The target is dTMP kinase from Leptospira.

Target sequence: MKIEKPIFVVFEGIDGSGKSTLCKSLTEKLTERGIPSVNFTEPTNFETGKYLRKFLRGEIDLERKEQIDAFLNDREESLRQNILPSLESGKNVLLDRYMYSTAAYQSGDDLLPETIIEKI

Starting binder sequence: HLAFTVEGPRSREEYERAIARLGSEEAVIRAGTDALADFLLRLQRDPDAHANLSMRMEPDGLRPRPARFN

Predicted structure:
Amino acid sequence: MKIEKPIFVVFEGIDGSGKSTLCKSLTEKLTERGIPSVNFTEPTNFETGKYLRKFLRGEIDLERKEQIDAFLNDREESLRQNILPSLESGKNVLLDRYMYSTAAYQSGDDLLPETIIEKI
Amino acid sequence: HLAFTVEGPRSREEYERAIARLGSEEAVIRAGTDALADFLLRLQRDPDAHANLSMRMEPDGLRPRPARFN
């Protein structure tokens, strides 16, 4: 199968449900079939992701606005360093994102789906 | 770039049911790979398909479904 334009896929779901295994395994199987694909996880391993994980582990406290900013900052690094370069190199991207039970995800106007799509 | 979402299992139990129904985790992965590859082909033919389609874990594996979220 030949895909003229790489596709960005976002995996949604609850941690511990098998989402990460599914995302990783599907990426591997697509690649085995000659469909170039890579997967990434958010929060990332960049400095923005390390900061966000400190909050998620309870090592620091953040006000609601700071929580939203932390998620958005890490998303921007994920787009800049992982997602967009991979798409531009001709690979599908399968993104396994952390389920946010905090303000950004629960706002109802979650910037994640629409923001990612519009930036791509 | 085209984009869409995959709704993964809503619980560990939902994923385990798919494994049981299809016989193994490998079978679930294979069926999901087939479905995803077919969906990618569909998006090539209809650039607006991502607005109308997504994928979701069903009792018998990962399946395409109408998107437009609640």
């Amino acid at each position: 199968m030949k895909i003229e334009k790489p596709i960005f896929v976002v995996f949604e779901g609850i941690d511990g449900s098998g989402k990460s295994t599914l995302c990783k395994s599907l990426t591997e199987k697509l690649t085995e079939r000659g469909i170039p694909s890579v997967n990434f996880t958010e929060p990332t391993n960049f400095e923005t992701g390390k900061y966000l994980r400190k909050f998620l582990r309870g090592e620091i406290d953040l006000e609601r606005k700071e929580q939203i900013d932390a998620f958005l900052n890490d998303r921007e690094e994920s787009l800049r360093q992982n997602i967009l370069p991979s798409l531009e190199s001709g690979k599908n991207v399968l993104l396994d994102r952390y389920m946010y039970s905090t303000a950004a995800y629960q706002s109802g106007d979650d910037l994640l789906p629409e923001t990612i799509i519009e930036k791509i | 770039h085209l984009a869409f979402t995959v709704e993964g299992p809503r619980s560990r139990e939902e994923y385990e049911r798919a494994i049981a129904r299809l016989g193994s985790e490998e079978a679930v992965i294979r069926a999901g790979t087939d479905a995803l590859a077919d969906f990618l082909l569909r998006l090539q033919r209809d650039p607006d398909a991502h607005a109308n389609l997504s994928m979701r874990m069903e009792p018998d594996g990962l399946r395409p479904r109408p998107a437009r979220f609640n």

All structures here were modelled, and every verdict on binding is a prediction drawn from the modelled interface, not a measurement.

## Round 1

A3M+E25L+I29N was applied to the starting binder, the initial reference. Binder A3 had packed against target F8 and I117, and I29 against target L22 and S25, while E25 grazed target T21.

Computationally, the variant bound far less favorably than the reference. No reliable pose emerged. Methionine may have crowded alanine's site, or polar asparagine may have suited target L22 poorly.

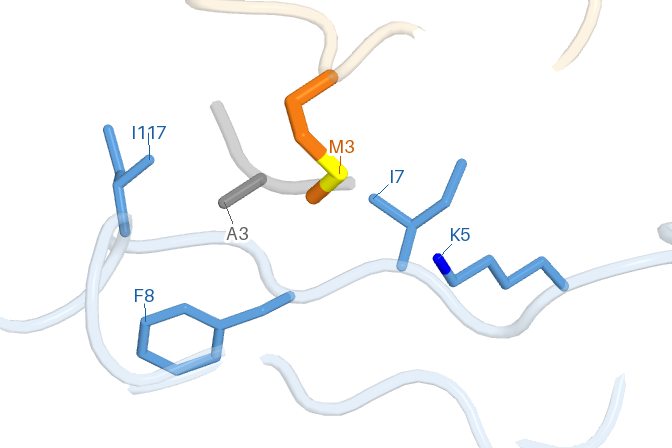
A3M overlaid on the earlier pose near target F8 and I117, with the old side chain gray, the new one orange and target residues blue. In every panel, a dashed line is a polar contact in that particular model; the text goes by what most predictions agree on, which may be fewer bonds.

## Round 2

In R10N+T33I+L43I, binder T33 had rested on target K29 and R33, L43 on target I7, and R10 only lightly on target I14.

Predicted affinity decreased relative to the reference. Binder I33 reached target L22, S25, L26 and K29, but I43 made no steady contact and binder F4 lost target V9. Those losses along the target's strand may have outweighed the added helix packing.

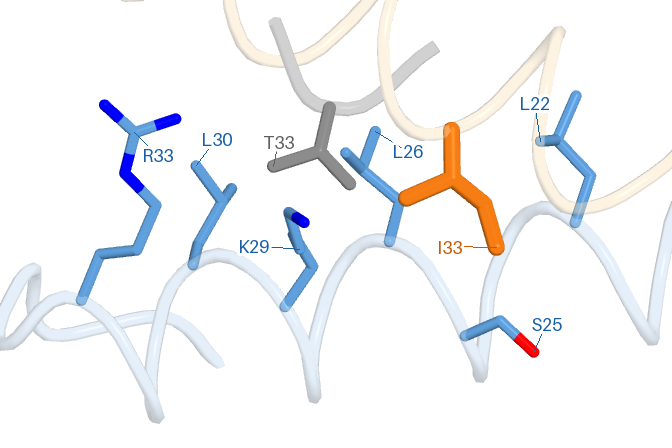
T33I among target L22, S25, L26 and K29.

## Round 3

F4N+R10K+E25K+L40R replaced binder F4, which had covered target I7 and V9, and L40, also on target I7. Binder R10 and E25 had been peripheral.

Against the reference, the variant lost heavily on predicted affinity. It found no dependable pose, plausibly because polar and charged groups now faced a hydrophobic patch.

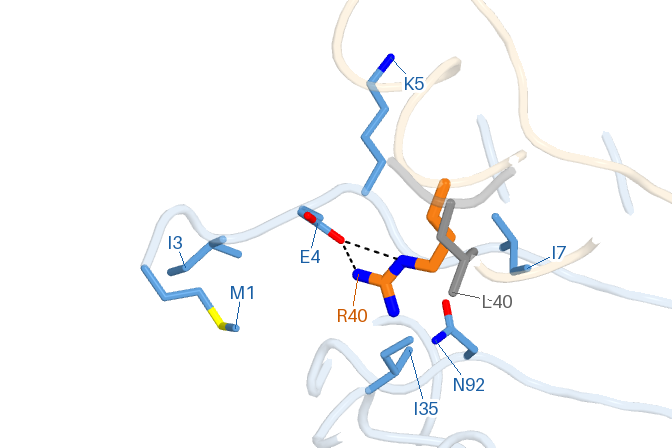
L40R near target I7, I35 and N92.

## Round 4

Before H1N+I29M+Q44M, binder H1 had packed on target L87 and I120, and I29 on target L22 and S25. Binder Q44 had brushed target I3 and K5.

The variant was computed to bind less favorably than the reference. Binder M29 met target G18, T21 and L22, and M44 met target I3, I7 and I35. However, binder N1 kept only glancing contacts and L43 left target I7, which may explain the decline.

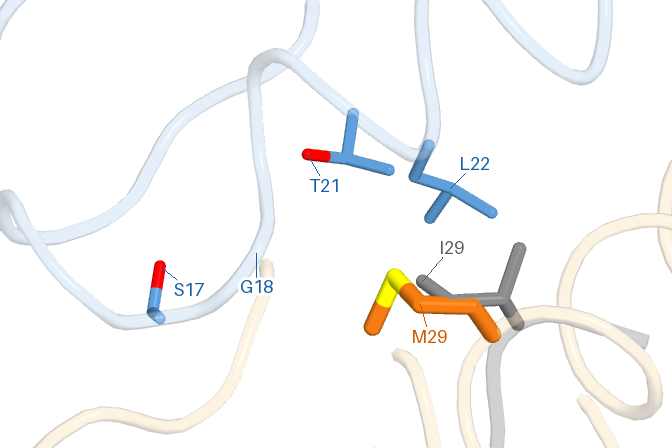
I29M near target G18, T21 and L22, with the old binder overlaid on the new pose.

## Round 5

H1Q+F4Y+Y15F+R30E altered binder H1 (on target L87 and I120), F4 (on target I7 and V9), Y15 (on target G18) and R30 (barely reaching target R33).

Modelled affinity fell below the reference's. Binder E30 formed a salt bridge with target K29 and F15 added target S17, but Q1 lost target L87 and Y4 lost target V9. Tyrosine's hydroxyl may have fitted that nonpolar surface badly.

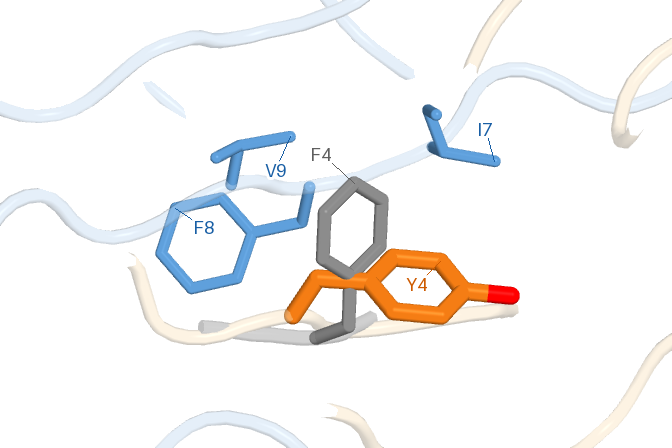
F4Y beside target I7, F8 and V9.

## Round 6

In R12H+Y15N+E25Q+I29Y, binder R12 had hydrogen-bonded to target G16's backbone and packed on target S17. Binder Y15 had touched target G18, I29 target L22 and S25, and E25 only marginally target T21.

The variant lost to the reference by a wide predicted margin. No trustworthy pose remained to explain this, though tyrosine may have been too bulky at binder position 29.

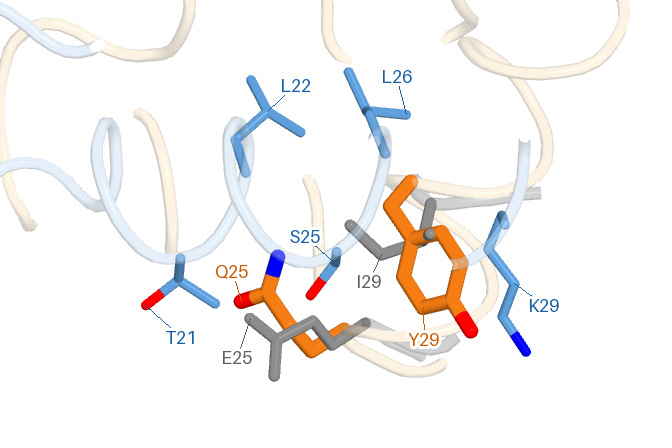
I29Y and E25Q overlaid on the earlier pose near target T21, L22 and S25.

## Round 7

V6I+S11H+Y15L changed binder V6, which had packed on target V9 and F11 and made backbone hydrogen bonds to target V10 and E12. Binder Y15 had lain on target G18, and S11 had skimmed target S17.

Computationally, binding compared unfavorably with the reference. Binder I6 lost those bonds and merely grazed target E12, H11 made no steady contact, and L15 moved to target S17. Binder H1 and P9 also lost packing. Weakened strand pairing was a plausible cause.

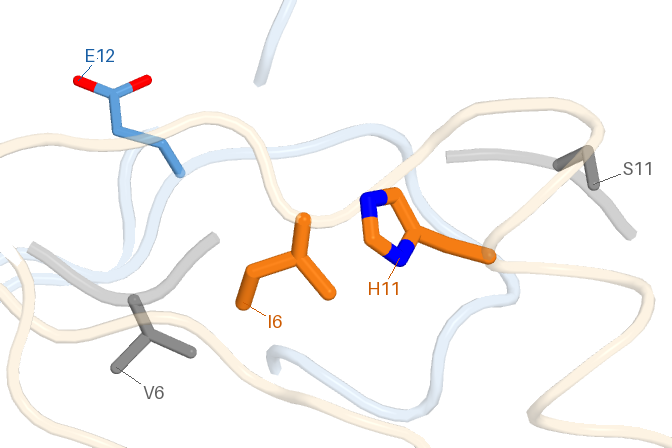
V6I and S11H with target E12, the old binder overlaid on the new pose.

## Round 8

V6I+E25S+A37L+M57L revisited binder V6 in the paired strand. The others had been faint contacts: binder E25 with target T21, A37 with target R33 and I35, and M57 with target L22.

Predicted affinity stayed near the reference's. Binder I6 kept both backbone bonds and target F11, so isoleucine did not inevitably disrupt pairing. Its loss of target V9 may have offset binder L37's new packing on target L26, L30 and R33.

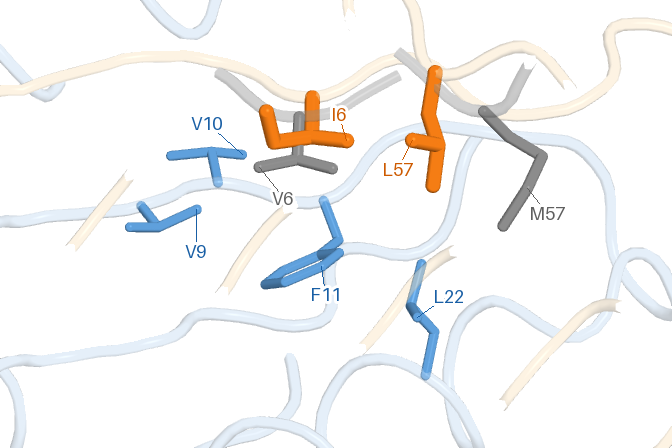
V6I and M57L near target V9, F11 and L22.

## Round 9

S11E+R12A+E25K+A37L removed binder R12, with its hydrogen bond to target G16. Binder S11, E25 and A37 had hardly engaged the target.

The variant roughly tied the reference on predicted affinity. Binder L37 packed on target L30 and R33, while E11 and A12 only brushed target I14. Either the arginine mattered little or the leucine compensated.

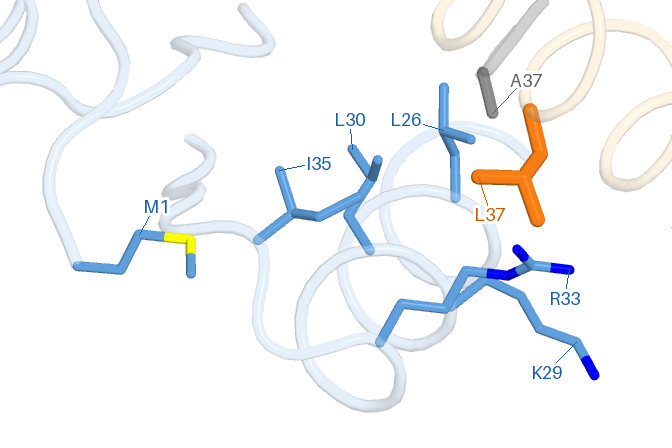
A37L beside target L30 and R33.

## Round 10

In L2M+E25A+A37V, binder L2 had packed on target I7 and bonded to target F8 backbone to backbone. Binder E25 and A37 had been marginal contacts.

Computed binding was comparable to the reference's. Binder M2 preserved both interactions, as might be expected of a similar hydrophobic residue. Binder V37 reached target K29 and R33, while Y15 lost target G18.

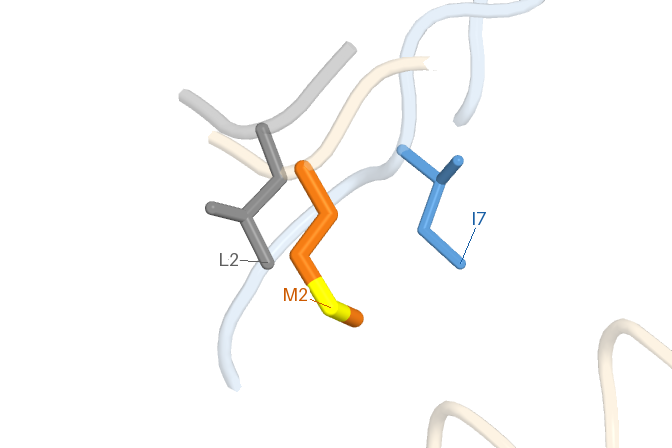
L2M against target I7.

## Round 11

Before V6T+G8R+I29L+A37L, binder V6 had packed on target V9 and F11, and both V6 and G8 had bonded to target E12's backbone. Binder I29 had lain on target L22 and S25, with A37 just reaching target R33 and I35.

Predicted affinity dropped far below the reference's, and no credible pose was found. A37L had been tolerated twice, so suspicion fell on the other changes, including the two polar substitutions along the pairing segment.

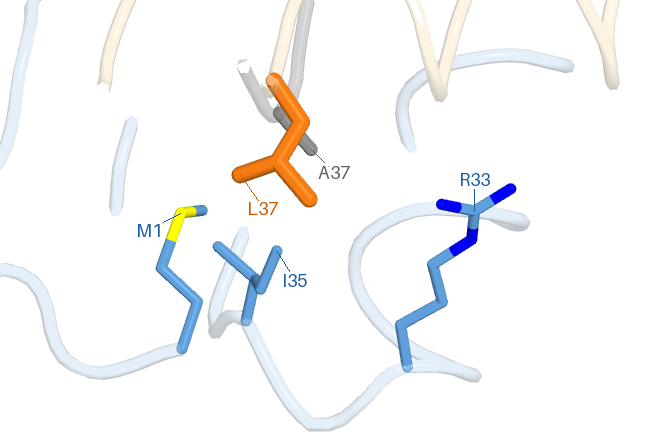
A37L overlaid on the earlier pose near target R33 and I35.

## Round 12

F4V+A37L+Q44R changed binder F4 (on target I7 and V9), A37 (lightly on target R33 and I35) and Q44 (lightly on target I3 and K5).

The variant beat the reference on predicted affinity and replaced it, carrying all three changes forward. Binder V4 kept its backbone bonds but lost its packing. Binder L37 covered target L26, L30 and R33, and R44 packed on target I35 and formed a salt bridge with target E4. Since earlier A37L variants had at best tied, the arginine plausibly contributed, though no variant isolated it.

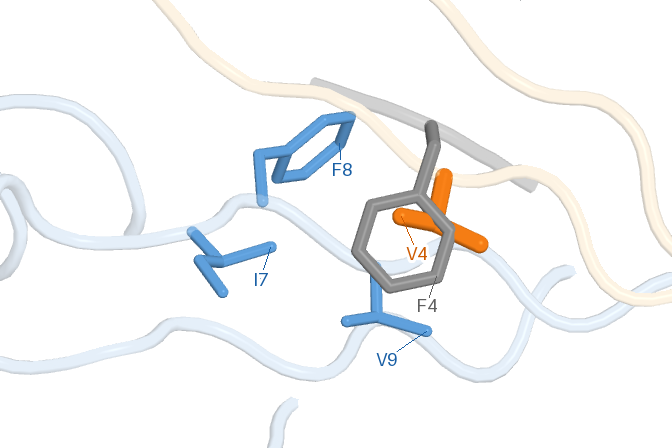
F4V beside target I7, F8 and V9.

## Round 13

In G8L+R45A+N52G, binder G8 had bonded to target E12's backbone, R45 had grazed target E4, and N52 had packed on target I117.

Computationally, the variant bound about as well as the reference, which was retained. Binder L8 kept the bond and added target K19 and L22, and P9 gained a backbone bond to target I14. Binder A45 and G52 made no steady contact and T5 lost target V10, so gains and losses may have cancelled.

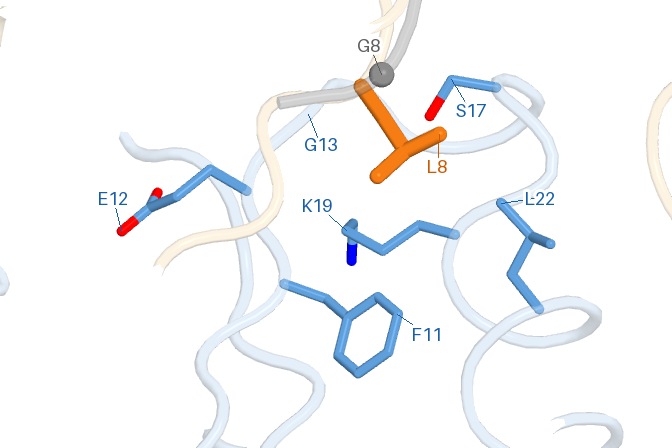
G8L near target E12, K19 and L22.

## Round 14

Before V4F+L40Y+R45A+N52G, binder V4 had offered only backbone bonds, and L40 had packed on target I7, V9 and L26. Binder R45 had skimmed target E4, and N52 had touched target I117.

Predicted affinity increased, and this variant became the reference. Binder F4 regained target I7 and V9. Binder Y40 packed on target I7, L30, I35 and N92 and hydrogen-bonded to N92, suggesting that a ring with a polar tip suited this hydrophobic patch with a polar edge. Binder R44 and P9 gained bonds to the backbones of target K5 and I14, respectively, while T5, Y15 and L36 lost some packing. R45A+N52G had just featured in a tie, making the aromatics the likelier source of improvement.

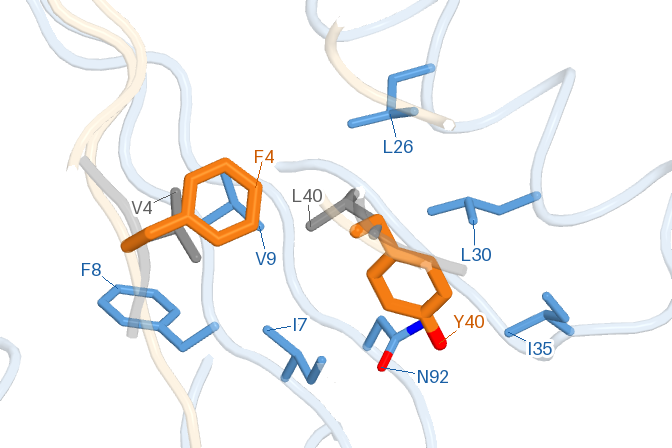
L40Y and V4F near target I7, V9, L30, I35 and N92.

## Round 15

F4V+G8L+S54A changed binder F4 (on target I7 and V9), G8 (bonded to target E12) and S54 (without steady contact).

The predictions put the variant about level with the reference, which stayed. Binder V4 again shed its packing, perhaps offset by L8 on target K19 and L22 and Y15 returning to target G18.

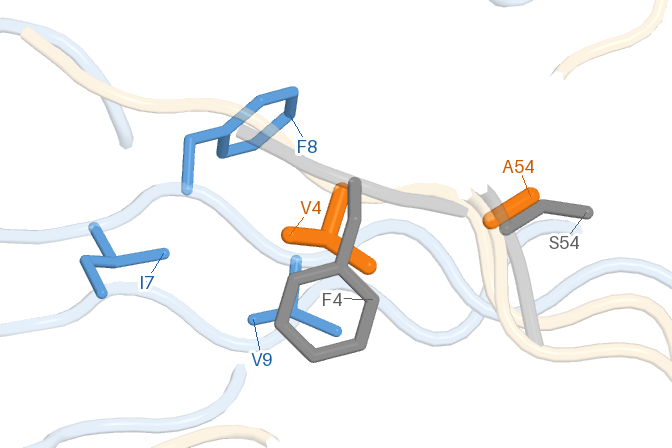
F4V and S54A, with target I7, F8 and V9.

## Round 16

In F4V+R10K+R12L+F69H, binder F4 had covered target I7 and V9, R10 had grazed target I14, R12 had bonded to target G16, and F69 had packed on target E114.

The variant was computed to bind less favorably than the reference. Binder L12 traded the hydrogen bond for packing on target I14 and G16, V4 kept only backbone bonds, H69 barely reached target E114, and P9 lost its bond to target I14. These losses together probably outweighed the packing recovered by binder Y15 and L36.

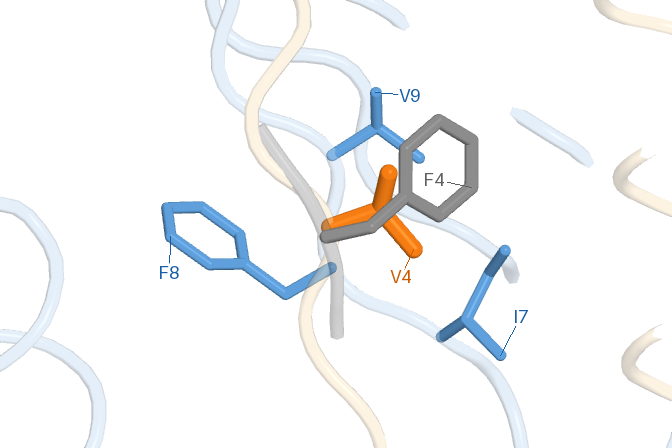
F4V next to target I7, F8 and V9.

## The best design and what the predictions favor

The best design came from round 14 and differed from the start by A37L+L40Y+Q44R+R45A+N52G. It had a confidently modelled interface and was predicted to bind far better than the starting binder.

Final binder sequence: HLAFTVEGPRSREEYERAIARLGSEEAVIRAGTDALLDFYLRLRADPDAHAGLSMRMEPDGLRPRPARFN

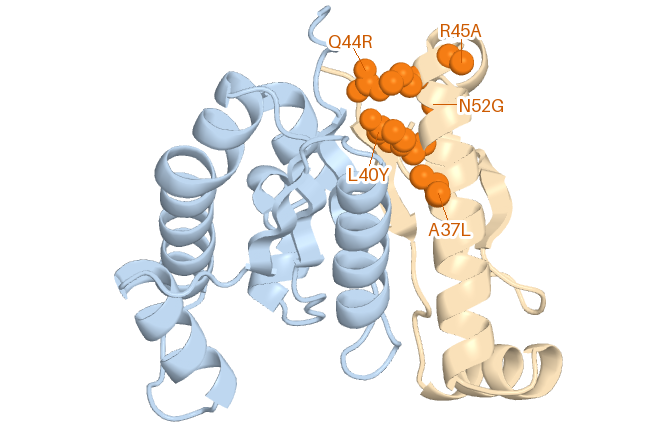
The final complex, with the target pale blue, the binder pale orange and side chains that differ from the start as orange spheres.

Every round combined changes, so preferences at single positions remained inferences. The predictions favored backbone pairing of binder positions 2, 4, 6 and 8 with target F8, V10 and E12. Hydrophobic side chains suited that segment: leucine or methionine at 2, phenylalanine or valine at 4, and valine or, less consistently, isoleucine at 6. Position 8 accepted glycine or leucine.

On the binder's second helix, the predictions favored leucine at 37 against target R33, tyrosine at 40 between target I7, L30, I35 and N92, and arginine at 44 near target E4 and K5. Binder position 25 appeared permissive, and the side chains at 45 and 52 dispensable.

The predictions argued against polar substitutions facing target I7, V9 and F11, and against losing the strand's backbone bonds. Every variant that replaced binder H1, Y15, I29 or L43 also fared worse, so those residues looked safest left alone.